# A minibinder for Pseudocercospora Ecp2

The target is an Ecp2 effector domain-containing protein from the fungus Pseudocercospora. Its site is a largely helical surface where small and hydrophobic side chains lie among polar and charged ones.

Target: MQLSITTLSAILAALASHPALVAANGCYSGGETWGQVADAGTIAAARETFCNNNAGDFAADQTKSSCANFDSGNSINWSVHINGVGTTLLSSDCVAALTIEINACEHGSEQDHGRFHYKADPNAGKCP

Starting binder, 91 residues: QPRLELSPEKARRVRRELKEAFGRGDLDDKDLFFALIDVLRRNDMDLSALDRDAAYAIVRAAVRAGLSRRELADRLVEFLERQAAEQAAAQ

All structures and binding outcomes here come from computation, not experiment.

At the start, binder helix 2 lays F33 and F34 across a target patch that includes A96 and I100, with K30 and R41 on either side. Helix 3 contributes R52, D53, Y56 and R60. Each design is built from, and compared with, the best so far, called the working design.

## The binder's loops

What does L67G do to the starting binder?

Result: It ranks higher and becomes the working design. Neither residue makes steady contact with the target, but binder D38 no longer sits close to the like-charged target D93. Glycine may let the loop settle differently, though the contacts leave the cause uncertain.

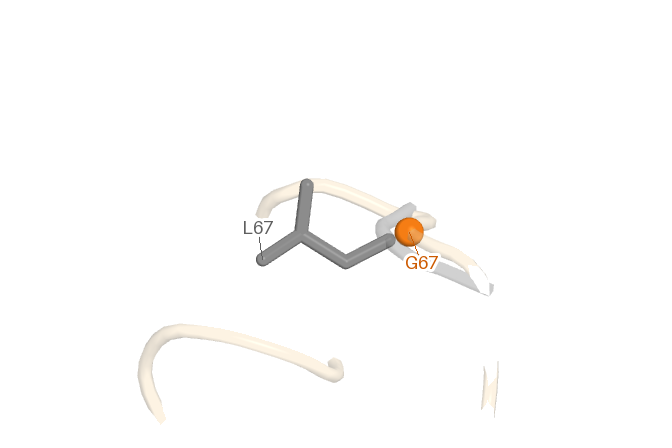
L67G has no target residue near enough to draw; close-ups show old side chains in gray, new ones in orange and target residues in blue. Each close-up shows one of several predicted models, with close polar atoms joined by dashes; the text goes by what most predictions agree on, which may be fewer bonds.

How does another loop mutation, L27Y, fare?

Result: It is a much poorer predicted binder and is dropped. Position 27 stays off the target. Binder D38 approaches target D93 again, but the contacts do not explain so large a loss.

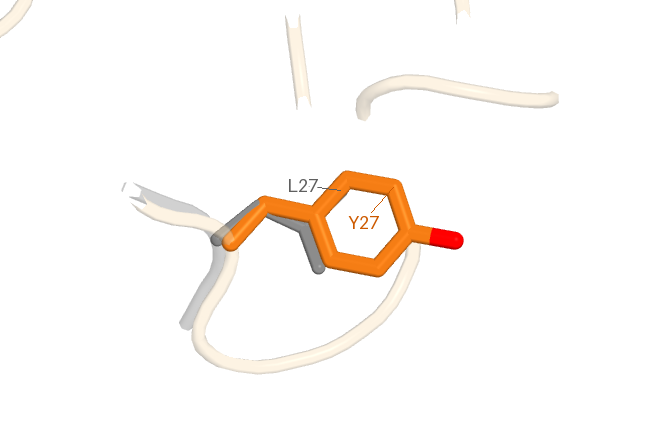
L27Y, with no target residue close enough to show.

## Helices 2 and 3

What follows from I37E in helix 2?

Result: A large predicted loss, with no reliable pose. I37 only grazes target S92 and A96, but glutamate may bring a poorly solvated charge to the interface. I37 stays.

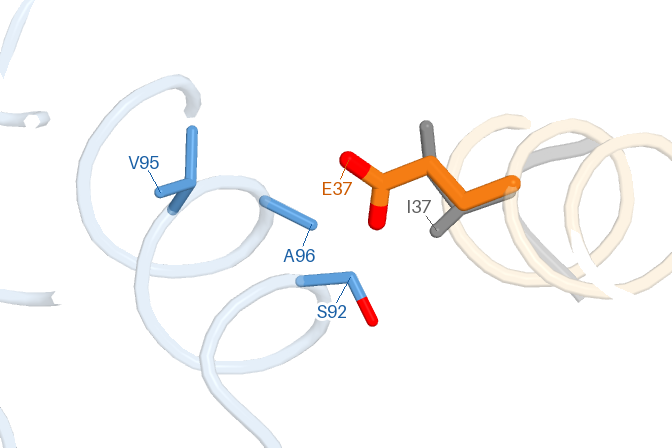
I37E, overlaid on the earlier pose beside target S92, V95 and A96.

How does R41K/R52K/R60Q compare?

Result: It ranks far lower and is discarded. K41 keeps the salt bridge to target D93 but loses arginine's contact with L90 and hydrogen bond to S92. K52 still touches target V95, shedding both a salt bridge to E48 and a repulsion from R47. Q60 preserves the hydrogen bond to target N103's backbone. The lost arginine contacts plausibly matter, but no mutation is isolated.

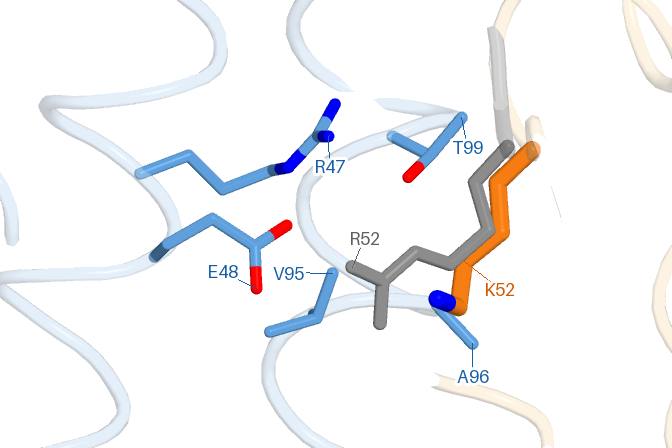
R52K among target R47, E48 and V95.

What happens with K30P in helix 2?

Result: It is predicted to be tolerated, ranking about the same, so the working design keeps K30. Proline rests against target I100 and H113 as lysine does, suggesting that the charge is dispensable. Binder D38 again nears target D93, here without evident cost.

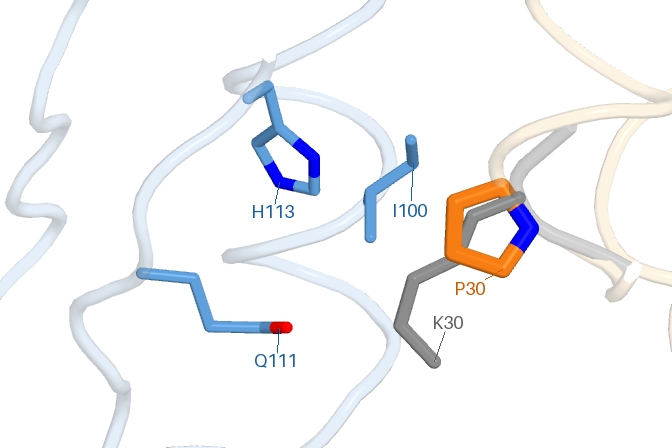
K30P beside target I100, Q111 and H113.

What is the effect of F33M?

Result: It is predicted to bind far more weakly and is set aside. F33 covers target A96, T99 and I100, whereas the methionine design has no dependable pose. A flexible chain may be unable to replace the broad, rigid ring.

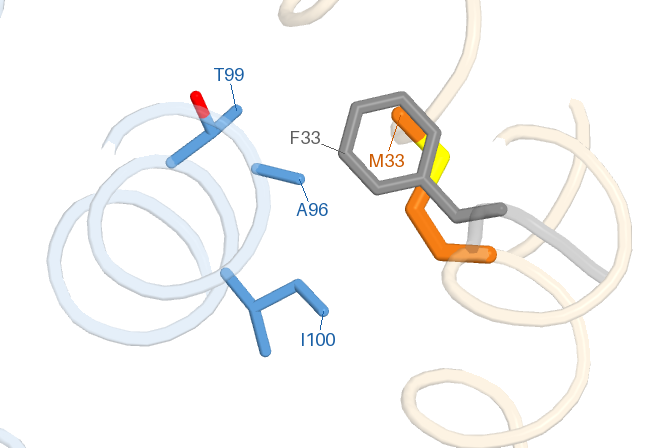
F33M with target A96, T99 and I100.

How does K30I/F34Y/R41H perform?

Result: It is predicted to be highly damaging, and the binder cannot be placed confidently. F34 ordinarily lies against target D93, A96, A97, I100 and H113, where an added hydroxyl might crowd the fit. Histidine also lacks R41's reach and reliable charge. Neither can be blamed separately from K30I, and none is kept.

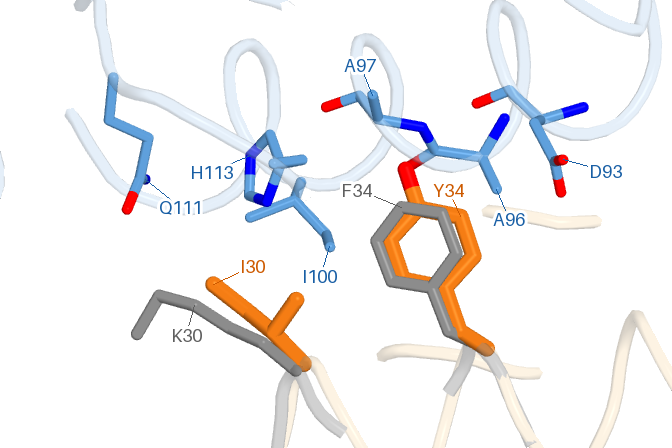
F34Y and K30I, superimposed on the earlier pose near target A96, I100 and H113.

And K30Q/F34L/Y56Q?

Result: This design ranks much lower, without a trustworthy pose, and is dropped. All three original residues touch target I100, and Y56 also meets target N103. Removing two rings together probably leaves too little complementary surface, though their shares are unknown.

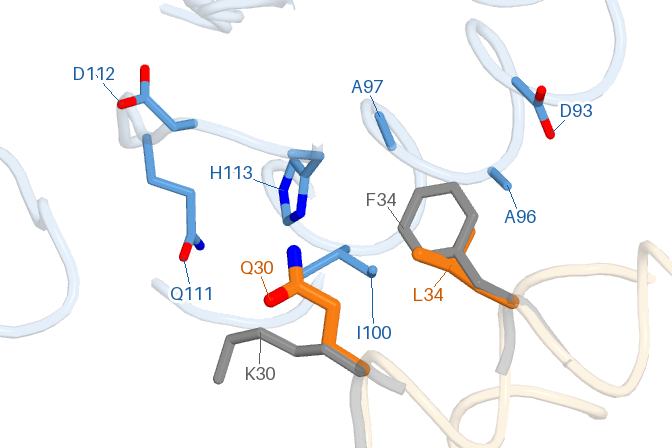
F34L and K30Q, overlaid on the earlier pose around target A97, I100 and H113.

What comes of K30P/R52Y/Y56F?

Result: A predicted gain, and all three mutations enter the working design. R52 touches target V95 and pairs with E48, but also approaches the positive R47. Y52 gives up both charge interactions and spreads over target V95, A96 and T99. P30 and F56 retain their predecessors' contacts. Binder L47 now meets target S92, while F34 leaves target D93. Since K30P alone is neutral, the helix 3 mutations are the likelier cause, though neither is tested alone.

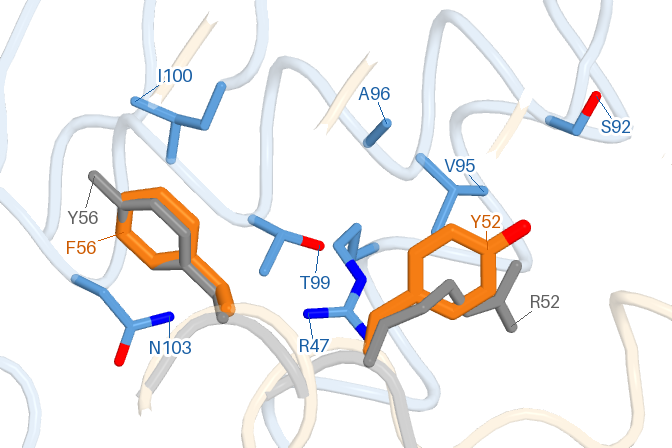
R52Y and Y56F facing target V95, A96, T99, I100 and N103.

## Charged and aromatic positions

What does R41A do in helix 2?

Result: It is a poorer predicted binder, so R41 stays. Alanine makes no steady target contact, forfeiting the packing against L90, the hydrogen bond to S92 and the salt bridge to D93. Arginine's length and charged tip appear well suited to this edge.

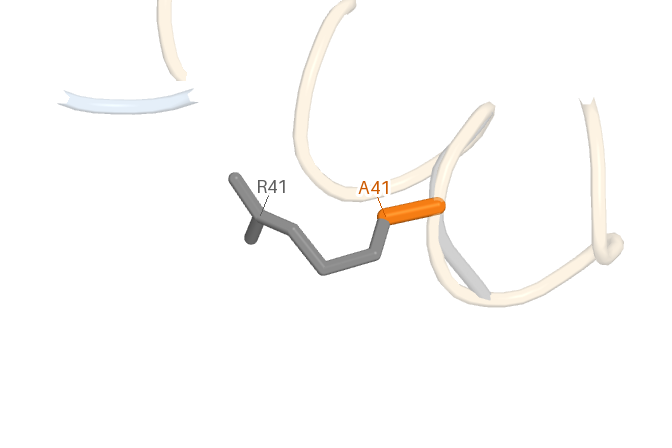
R41A, with the old binder overlaid on the new pose and no target residue within drawing range.

How does F33E fare?

Result: It ranks lower and is not kept. Glutamate touches target I100 but leaves A96 and T99. Binder F56 picks up those two while losing target N103, and P30's contact with target I100 and R60's hydrogen bond disappear. The rearrangement seems to compensate poorly for the missing ring.

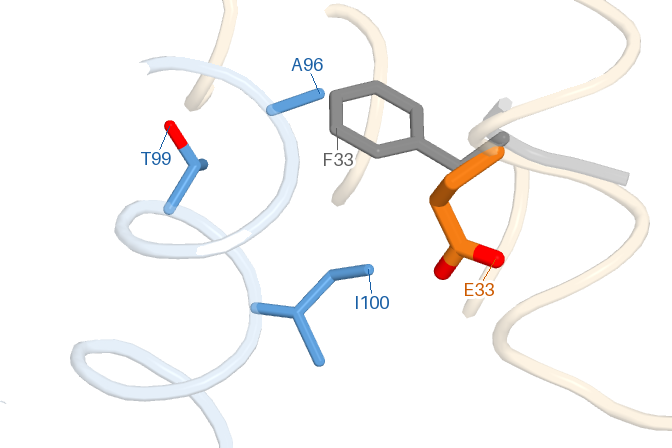
F33E against target A96, T99 and I100.

What about R24E/R41E/Y52F?

Result: It is predicted to bind much more weakly and is discarded. The pose shifts. E41 still hydrogen-bonds to target S92 but now presents a like charge to D93. F52 keeps tyrosine's contacts, and loop position 24 remains off the target. Charge reversal at 41 is the leading suspect, although it is not isolated.

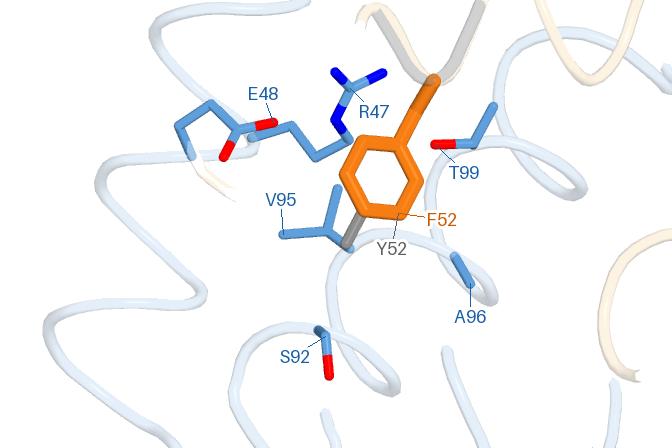
Y52F near target V95, A96 and T99, with the old binder overlaid on the new pose.

How does F34Y/I37V/F56K compare?

Result: A large predicted loss, with no reliable placement, leaves the working design unchanged. The mutations add a hydroxyl at the ring covering target A96, A97, I100 and H113, trim a marginal contact at 37, and put a charge where F56 meets target I100 and N103. Any of these could contribute.

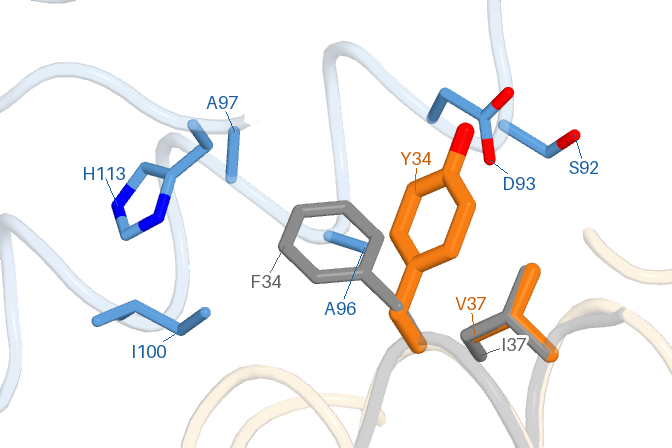
F34Y and I37V, superimposed on the earlier pose near target S92, A96 and I100.

## Helix 3 and its neighbours

What follows from D53Y?

Result: It ranks far lower and is dropped. D53 forms a salt bridge with target R47 and a hydrogen bond with target N103, whereas tyrosine merely brushes N103. The pose moves, separating binder P30 from target H113 and binder L47 from target S92. The small acid appears to help position the binder.

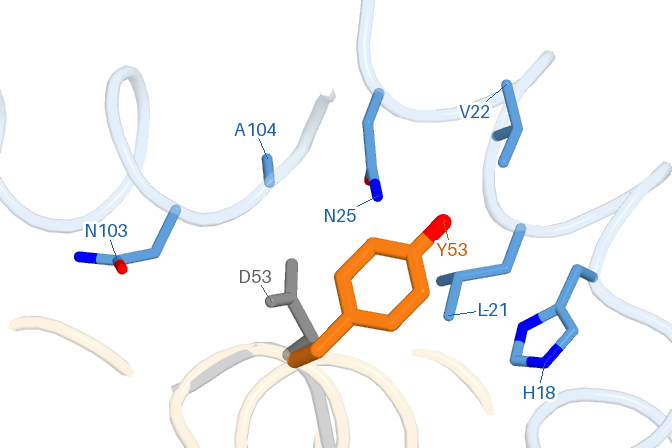
D53Y near target N103 and A104, with the old binder overlaid on the new pose.

What is the effect of P30M/D53V/R60H?

Result: It is predicted to be severely damaging, yields no credible pose and is discarded. Valine cannot reproduce D53's polar bonds, histidine may not reach target N103 as R60 does, and methionine changes the contact with target I100 and H113. Losing D53 is a plausible cause, but the effects cannot be separated.

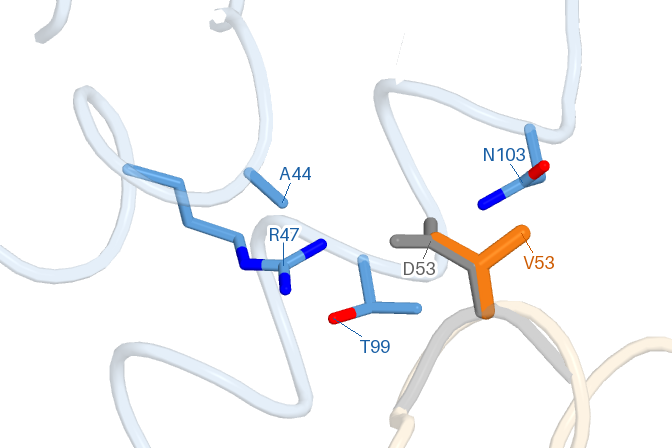
D53V, overlaid on the earlier pose among target R47, T99 and N103.

How does Y52L perform?

Result: It is predicted to bind more weakly, so Y52 stays. Leucine only skims target R47, E48, V95 and T99, where tyrosine lies firmly over V95, A96 and T99. Binder I37 and F34 gain contacts without offsetting this, suggesting that the ring's breadth matters beyond hydrophobicity alone.

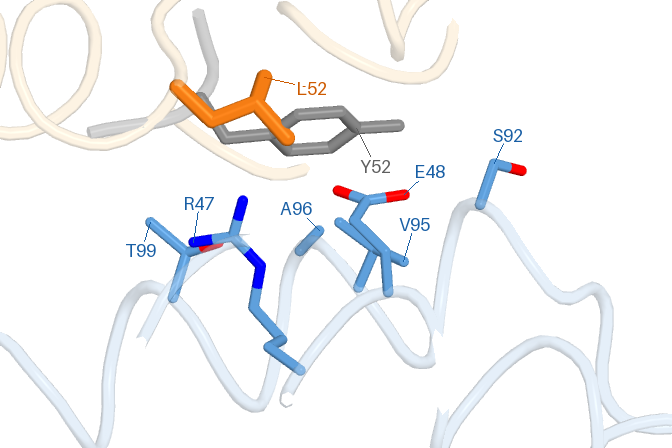
Y52L beside target R47, V95, A96 and T99.

What happens with F33T in helix 2?

Result: It ranks lower and is set aside. Threonine retains target I100 but loses A96 and T99. All three replacements at 33 fall short of phenylalanine, pointing to a need for its size and shape. Methionine's larger loss occurs in an earlier working design, so it is not directly comparable.

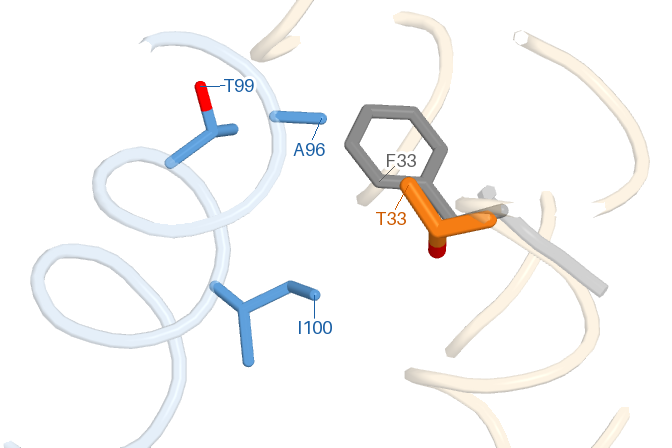
F33T facing target A96, T99 and I100.

What does F56Q do?

Result: It is a far poorer predicted binder, with no dependable pose, and F56 stays. The ring covers target I100 and N103, and a flexible, polar glutamine probably cannot supply that surface.

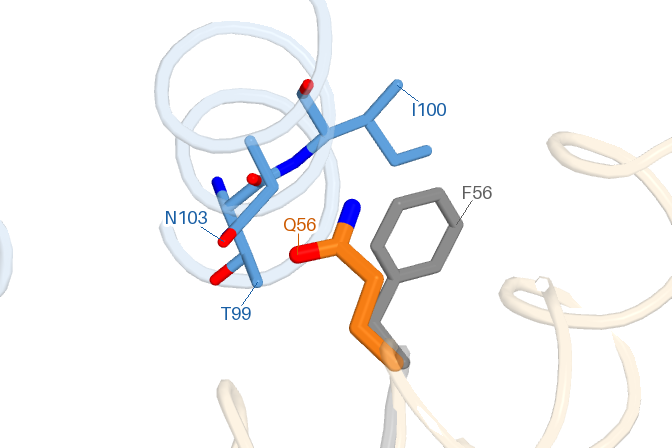
F56Q, superimposed on the earlier pose near target T99, I100 and N103.

## What the target wants

The best design is K30P/R52Y/Y56F/L67G, which ranks far higher than the start and has a confidently predicted interface.

Final binder: QPRLELSPEKARRVRRELKEAFGRGDLDDPDLFFALIDVLRRNDMDLSALDYDAAFAIVRAAVRAGGSRRELADRLVEFLERQAAEQAAAQ

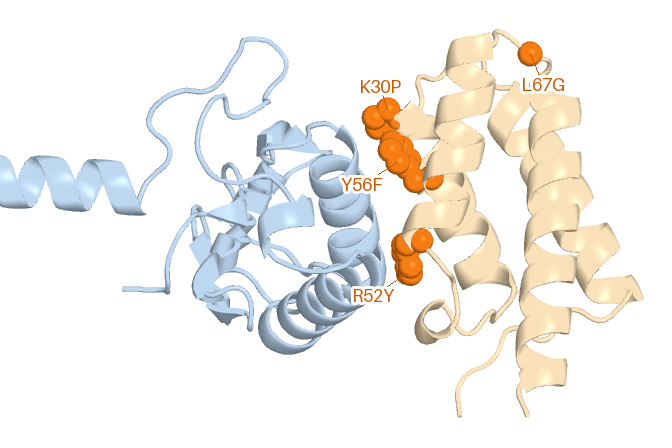
The final complex, with the target pale blue, the binder pale orange and side chains that differ from the start as orange spheres.

The predictions favor aromatic cover over the target's V95, A96, A97, T99 and I100: phenylalanine at binder 33, tyrosine at 52, and phenylalanine or tyrosine at 56. F34 has the most partners, though it is only replaced in combinations. Position 30 accepts proline or lysine.

Around this core, they favor matched polar partners: binder R41 for target S92 and D93, and binder D53 for target R47 and N103. Binder R60 also bonds to target N103, but its separate value is untested. Away from the interface, they favor glycine at 67 and leucine over tyrosine at 27.

They argue against replacing the core rings with non-aromatic side chains, placing an acid at 37, or removing the complementary charges at 41 and 53.